Client: The target is the histidine kinase domain of the Pseudomonas aeruginosa bacteriophytochrome.

Target sequence: VLGHDLRNPLQSISMAAALLSSSDTRTTELRQHISASSSRMERLVSQILDMSRLQSGIGLTVNPVDTDVSQLVRQIVCETDVAYPGLVIEIAIDPQVRAVVDPDRYAQVAANLLSNARHHGLPGRPVLVTLTRQGDEVCLSVLNETSGLSEAQLANLFEPFKRESADNQRNRNGLGIGLYISQAIAQAHQGRIDVDCRDDVITFCLRLPVRQ

Starting minibinder: MIRELSFEMEVSDDDDSNSDFMRALRKIFLAFRKLKEEHGVKVGKEYEFTEEVNGKTFIFRIRVLKEN

Computed backbone of the complex, before any changes:
Amino acid sequence: VLGHDLRNPLQSISMAAALLSSSDTRTTELRQHISASSSRMERLVSQILDMSRLQSGIGLTVNPVDTDVSQLVRQIVCETDVAYPGLVIEIAIDPQVRAVVDPDRYAQVAANLLSNARHHGLPGRPVLVTLTRQGDEVCLSVLNETSGLSEAQLANLFEPFKRESADNQRNRNGLGIGLYISQAIAQAHQGRIDVDCRDDVITFCLRLPVRQ
Amino acid sequence: MIRELSFEMEVSDDDDSNSDFMRALRKIFLAFRKLKEEHGVKVGKEYEFTEEVNGKTFIFRIRVLKEN
């Protein structure tokens, strides 16, 4: 299973290399294809390393620092907008929310929640991102419309290696462990990820203490 | 496309339960979708709507700040 998840990006790189003898326009397209495949492989390797630490019982190490979470979330939203043309992202981000968090790991969770919304949400429907401070917690929420989830599907959302439909082209970019890793990151910050799915809307809420 | 919003919520019974936060977000999301479908939305305009759930009245105000 894990070997097959790495094979597709390797095959994409091999195909791009085979096409490099083409025109300047084709060279630009091949460079972009190689870059995308390389980035996907880097993500897979990072996920494997994180999974290895979690399964060995060591847990994830975080390096919390005073962070402008509002700016970080806006950055991730902008990156998502570039990555998924046509996606409508609605945002309500409190200004100047600061917290002691690992900014790289926080960005990893934010990007994963937005990617999940894009790939599992109903096509053509907006995603809502909110960032608020609620007392001693910073709350990042991502909402999207969905066709609904059973109680069993909800209970298993954070289980690693959950199978995705092979017909969902938007789901082919990962190992199906992103939510598992995201939950571990939240726990390493003494926080949690809450999930709710009602009225055909799924809501993920990352809750981290302002201070570690 | 990025649409920036501000929103606020008022509850008639001043309930501060944590479970109410995610419910409120869902209600805002669905109400705003309905407003967009029925009336469209304009930058700078504020939209207000009221929902009743379990005997509580929620008043939501949504303003579209900008789009890019």

Consultant: Every structure and binding outcome here is predicted by computation rather than measured.

Client: What does F7Q+L25H do to the binder?

Consultant: The modelled interface deteriorates. On the binder's first strand, F7 rests against the target's A92 and T130, which Q7 only grazes. On its helix, H25 keeps the leucine's contact with target L143 and adds L128 and T130. Polar groups may suit this largely nonpolar patch poorly, though neither replacement can be blamed alone.

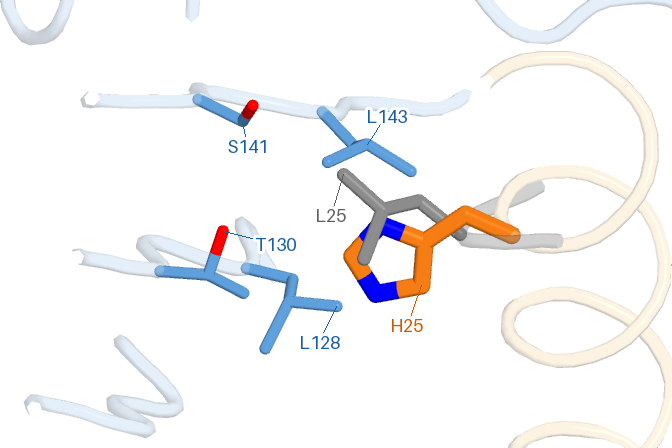
L25H beside target L128, T130 and L143, with the old side chain gray, the new one orange and target residues blue. Dashes in these pictures mark polar contacts in a single prediction; the text counts only contacts that most of the models share.

Client: And R3Y, on the strand?

Consultant: Predicted affinity is lower. Tyrosine keeps the backbone hydrogen bonds to the target's I89 and I91 and reaches V88, but gives up the salt bridge to E90, which may contribute to the loss.

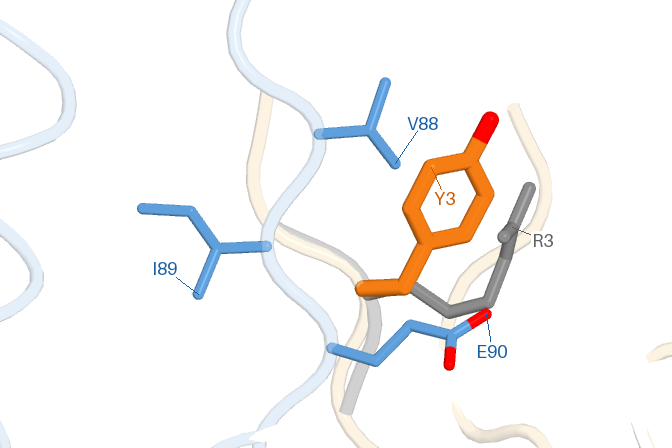
R3Y with target V88, I89 and E90.

Client: What about I2Y+R3F+R33N?

Consultant: This variant is level with the incumbent in the prediction. Y2 trades the target's C78 for I89, F3 lies against target V88 and E90, and N33 turns a salt bridge with target E145 into a hydrogen bond. Position 3 loses its salt bridge here too, so that pairing appears dispensable in some combinations.

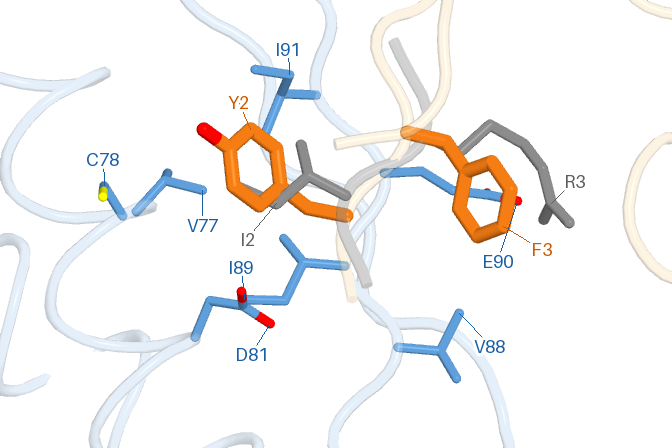
I2Y+R3F with target V77, D81, V88, I89 and E90.

Client: How does F7H+F32H fare?

Consultant: It comes out behind in the prediction. H7 holds the target's A92 but loses T130, while H32 only brushes target E90, where phenylalanine packed. Either replacement could be costing useful nonpolar contact.

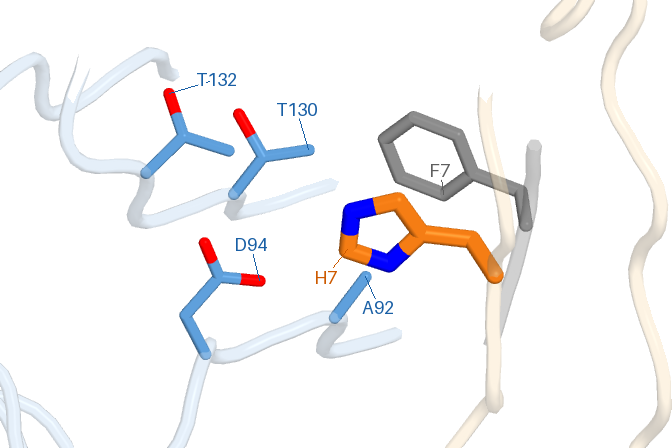
F7H near target A92 and T130.

Client: Does I2R matter?

Consultant: Predicted affinity hardly moves. Isoleucine nestles among the target's V77, C78, D81 and I91, whereas arginine merely skims them, suggesting that snug packing here is optional.

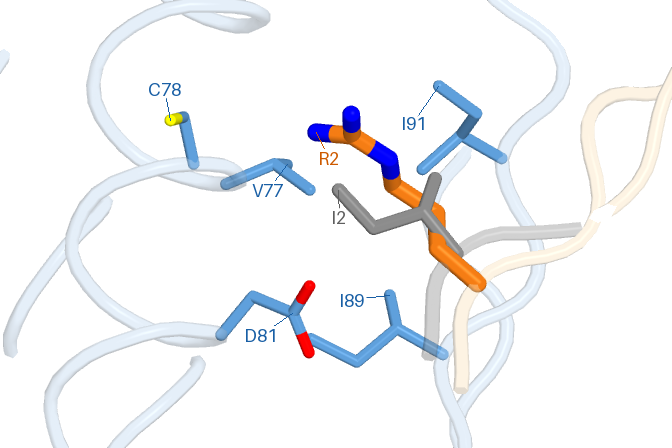
I2R among target V77, C78, D81 and I91.

Client: And I2E+F21Q?

Consultant: Here the modelled interface deteriorates. E2 keeps only its packing against target I91 and brings a negative charge near D81. On the binder's helix, Q21 hydrogen-bonds to target Q134 in place of aromatic packing. Charge repulsion and the missing ring are both plausible causes.

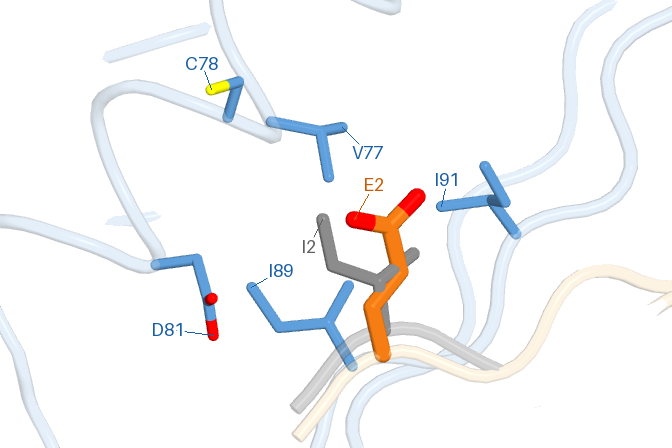
I2E near target D81 and I91.

Client: What happens with I2V+R3V?

Consultant: The prediction is about even. V2 still meets the target's V77, D81 and I91. V3 preserves the backbone pairing and touches target E90, again doing without the salt bridge.

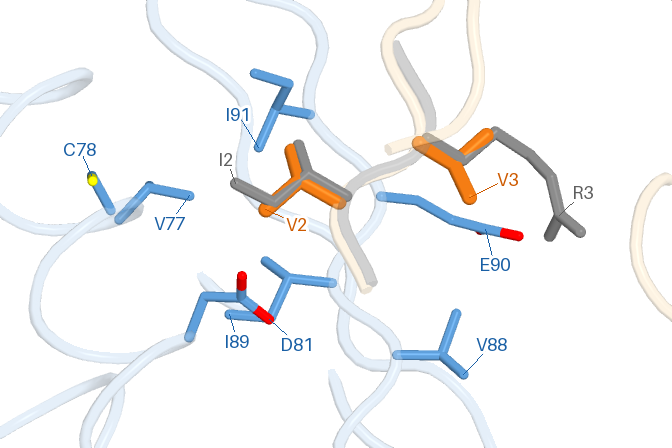
I2V+R3V with target V77, D81, E90 and I91.

Client: What does E37D do?

Consultant: It comes out slightly ahead in the prediction and becomes the incumbent. Neither side chain at this helix position touches the target steadily. Target T130 shifts its contact from binder F7 to L25, but the contacts offer no clear explanation for the gain.

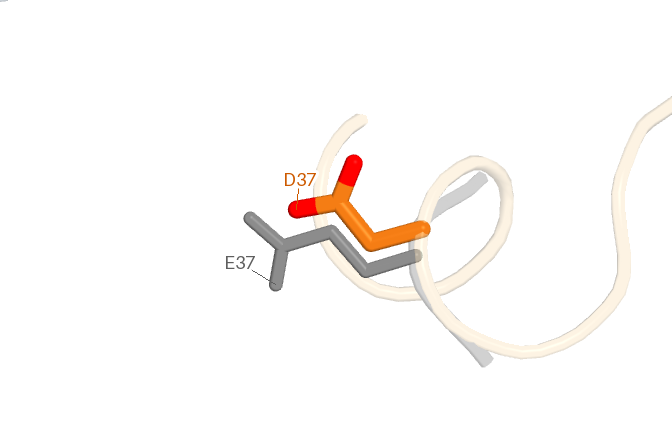
E37D, with no target residue close enough to draw.

Client: How about L25F on that background?

Consultant: Predicted affinity is much the same, so leucine stays. Phenylalanine retains the target's L143 and exchanges T130 for L128. There seems to be room for a larger hydrophobic side chain, without any net benefit.

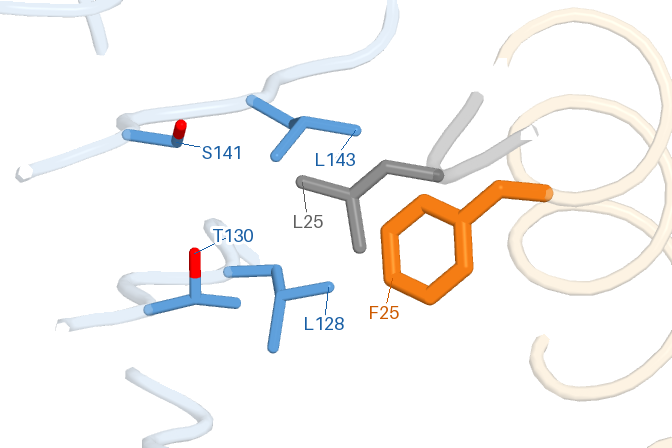
L25F beside target L128, T130 and L143.

Client: And R3K+F21T+L25Y?

Consultant: That variant falls behind in the prediction. K3 keeps the positive charge but forms no salt bridge with target E90, T21 scarcely reaches target Q134, and Y25 loses target L143 while keeping T130. With these losses arriving together, their shares cannot be separated.

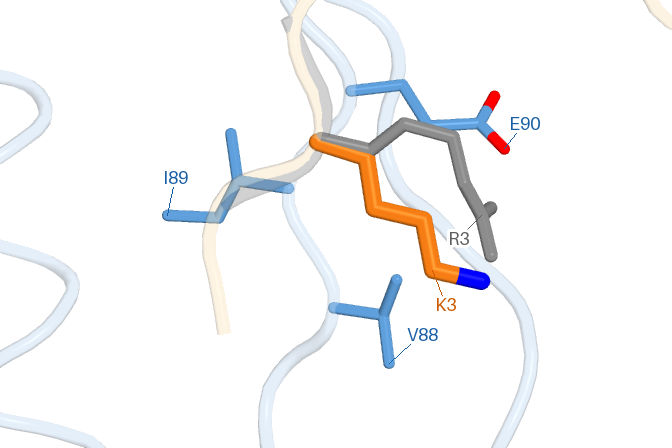
R3K with target V88, I89 and E90.

Client: What comes of L5I+F21Y+F29Y?

Consultant: The modelled interface holds steady, and the incumbent stays. I5 keeps the backbone bond to target I91. Y21 still lies against the target's Q134, adding T132 and a hydrogen bond to T130. Y29 retains most of its packing and hydrogen-bonds to target E145 and the P126 backbone. Meanwhile, binder N18 loses its bonds to target D194 and R207, perhaps offsetting those additions.

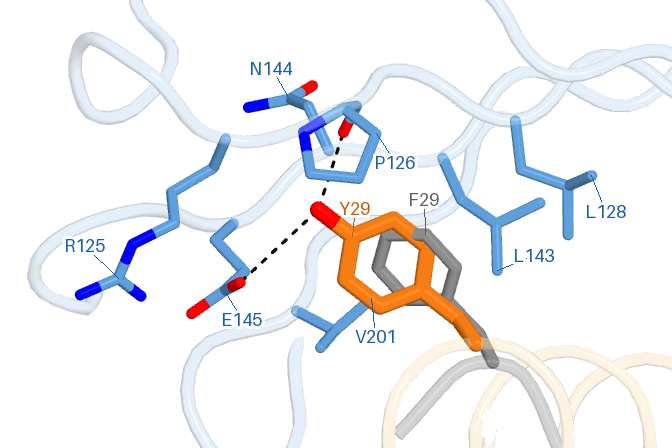
F29Y among target P126, L128, L143, E145 and V201.

Client: What about M1G+N18F?

Consultant: Predicted affinity is essentially unchanged. G1 loses contact with the target's V88 but keeps the bonds to D81, L87 and I89, which need only its backbone. F18 exchanges hydrogen bonds to target D194 and R207 for broader packing across Q134, C139, C205 and R207, possibly an even trade.

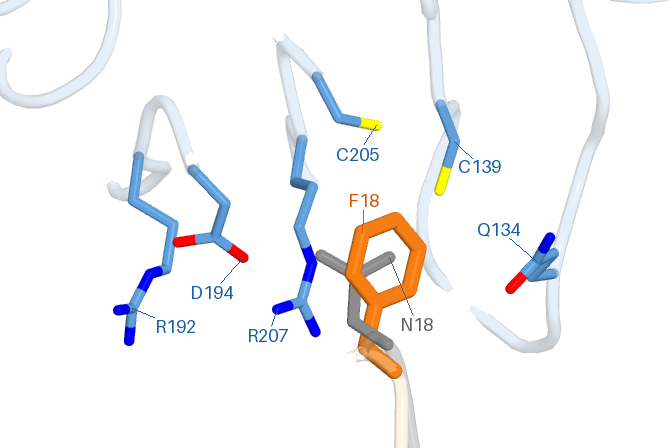
N18F near target Q134, C139, D194, C205 and R207.

Client: How does F21S+R33Y compare?

Consultant: Predicted affinity is far lower. S21 loses the target's Q134 and only grazes R207. Y33 gives up the salt bridge to target E145, instead contacting P126 and hydrogen-bonding to E90. Position 21 has again lost its ring in a losing variant, which suggests that the ring matters, although Y33 may share the blame.

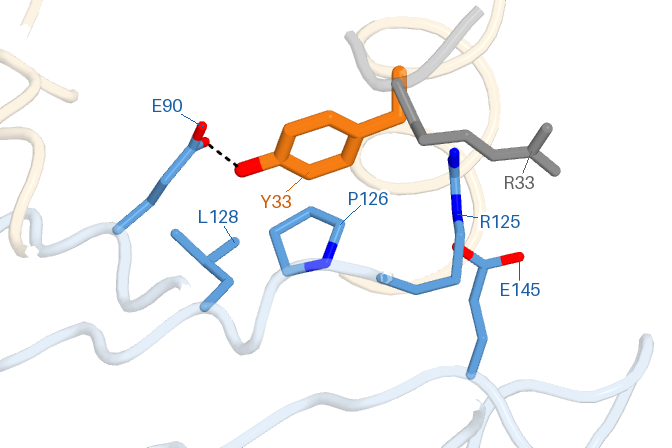
R33Y with target E90, P126 and E145.

Client: And M1G+N18H?

Consultant: It roughly ties with the incumbent in the prediction. G1 again retains its backbone bonds, while H18 leans on target C205 and R207 without asparagine's hydrogen bonds. Position 18 appears to accept either kind of contact.

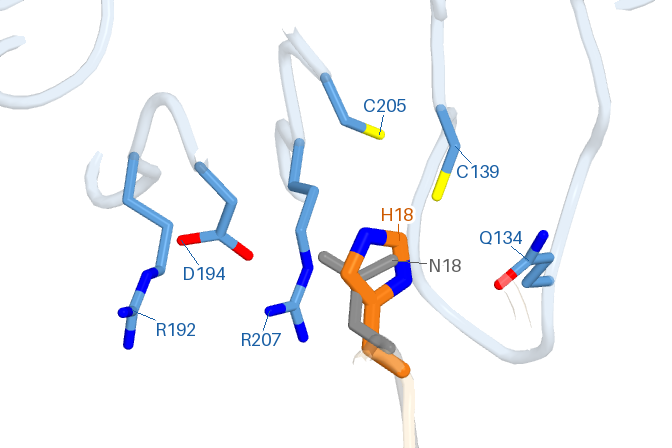
N18H near target D194, C205 and R207.

Client: What does M1G+F7M give?

Consultant: The modelled interface improves slightly, and both replacements join E37D in the incumbent. G1 keeps its backbone bonds, and M7 touches the target's A92 and T130, where F7 was touching A92 and L128. Flexible, nonpolar methionine may fit this surface better, but its effect is not isolated from that of G1.

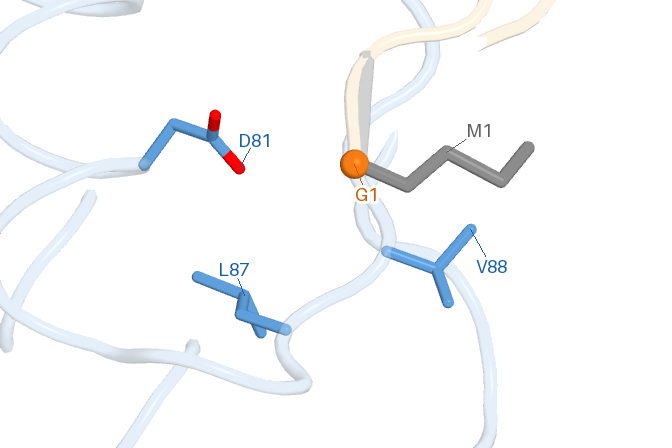
M1G beside target D81, L87 and V88.

Client: What is the effect of K36N?

Consultant: Predicted affinity stays about level, so lysine remains. Asparagine loses the salt bridge from the binder's helix to target E90 and finds no steady partner. Binder R33 also loses its bridge to target E145, so neither pairing looks essential.

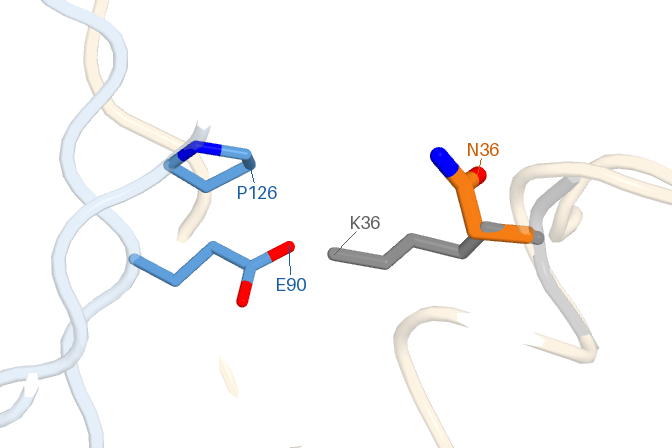
K36N with target E90 and P126.

Client: And D16Y+F21Y+R33N?

Consultant: This variant comes out ahead in the prediction and becomes the incumbent. Y16, in a binder loop, just brushes target Q134, where aspartate had no steady contact, and Y21 keeps a ring against that same residue. N33 hydrogen-bonds to target E145 in place of the salt bridge and removes a positive charge near target R125, which now pairs with binder D37. Relieved repulsion may help, but F21Y and R33N each appeared in neutral variants too, so no single replacement earns the credit.

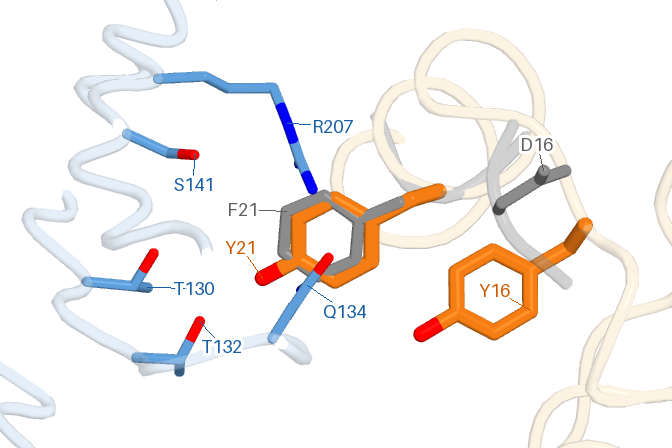
F21Y+D16Y near target T130, T132 and Q134.

Client: How does E4Y+D37Q do?

Consultant: The prediction shows little difference, and neither replacement is kept. Y4 stays against target I91 but loses the salt bridge to R74, while Q37 loses the one to target R125. These charge pairs seem to add little on balance.

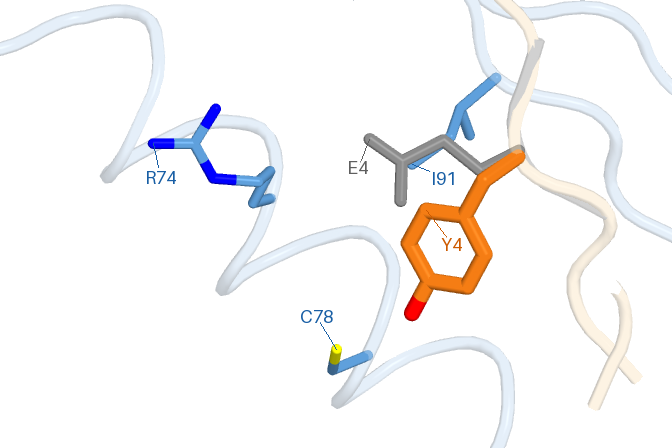
E4Y with target R74, C78 and I91.

Client: What about N18S+R23E?

Consultant: Predicted affinity is about the same, leaving the incumbent in place. S18 reproduces the hydrogen bonds to target D194 and R207. E23 removes a like charge near target R198 but also loses the packing there, and the two effects may cancel.

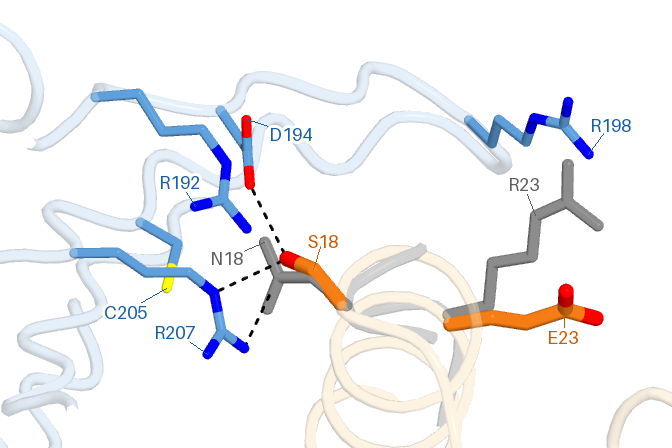
N18S+R23E with target D194, R198 and R207.

Client: Which design is best overall?

Consultant: The one carrying M1G+F7M+D16Y+F21Y+R33N+E37D. It comes out far ahead of the start in the prediction, with a confidently modelled interface.

Final sequence: GIRELSMEMEVSDDDYSNSDYMRALRKIFLAFNKLKDEHGVKVGKEYEFTEEVNGKTFIFRIRVLKEN

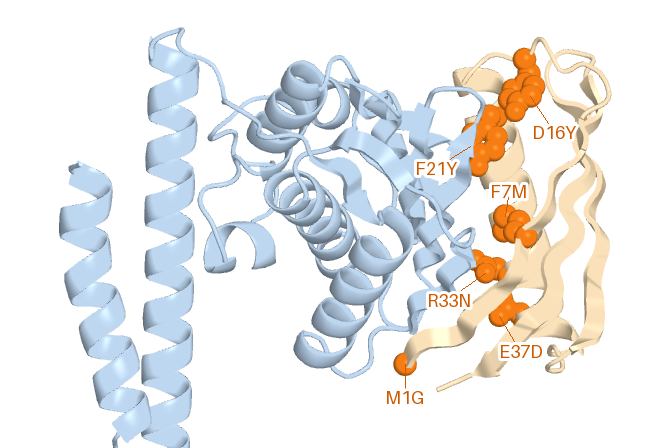
The final complex, with the target pale blue, the binder pale orange and side chains that differ from the start as orange spheres.

Client: So what does this target want from a binder?

Consultant: The predictions favor a strand that pairs with the edge of the target's sheet, plus a helix covering the sheet's face. Binder positions 1, 3 and 5 bond to target L87, I89 and I91 through the backbone, which probably explains why several side chains are tolerated there.

On the face, they favor nonpolar methionine or phenylalanine at binder position 7, against target A92; leucine or phenylalanine at 25, against target L143; and an aromatic ring at 21, against target Q134. Binder F29 spans the target's L128, L143 and V201, and tyrosine appears acceptable there. Binder M22 packs around target T203 and C205, and R26 pairs with target D196 and D199, though neither position is varied. The best design has neutral asparagine at 33, bonded to target E145. Position 18 is permissive, and the salt bridges from 4, 36 and 37 look optional.

The predictions argue against tyrosine at binder position 3. With less certainty, because the evidence comes from combined replacements, they also disfavor glutamine or histidine at 7, smaller polar residues at 21, histidine or tyrosine at 25, histidine at 32, tyrosine at 33, and glutamate at 2 beside the target's D81.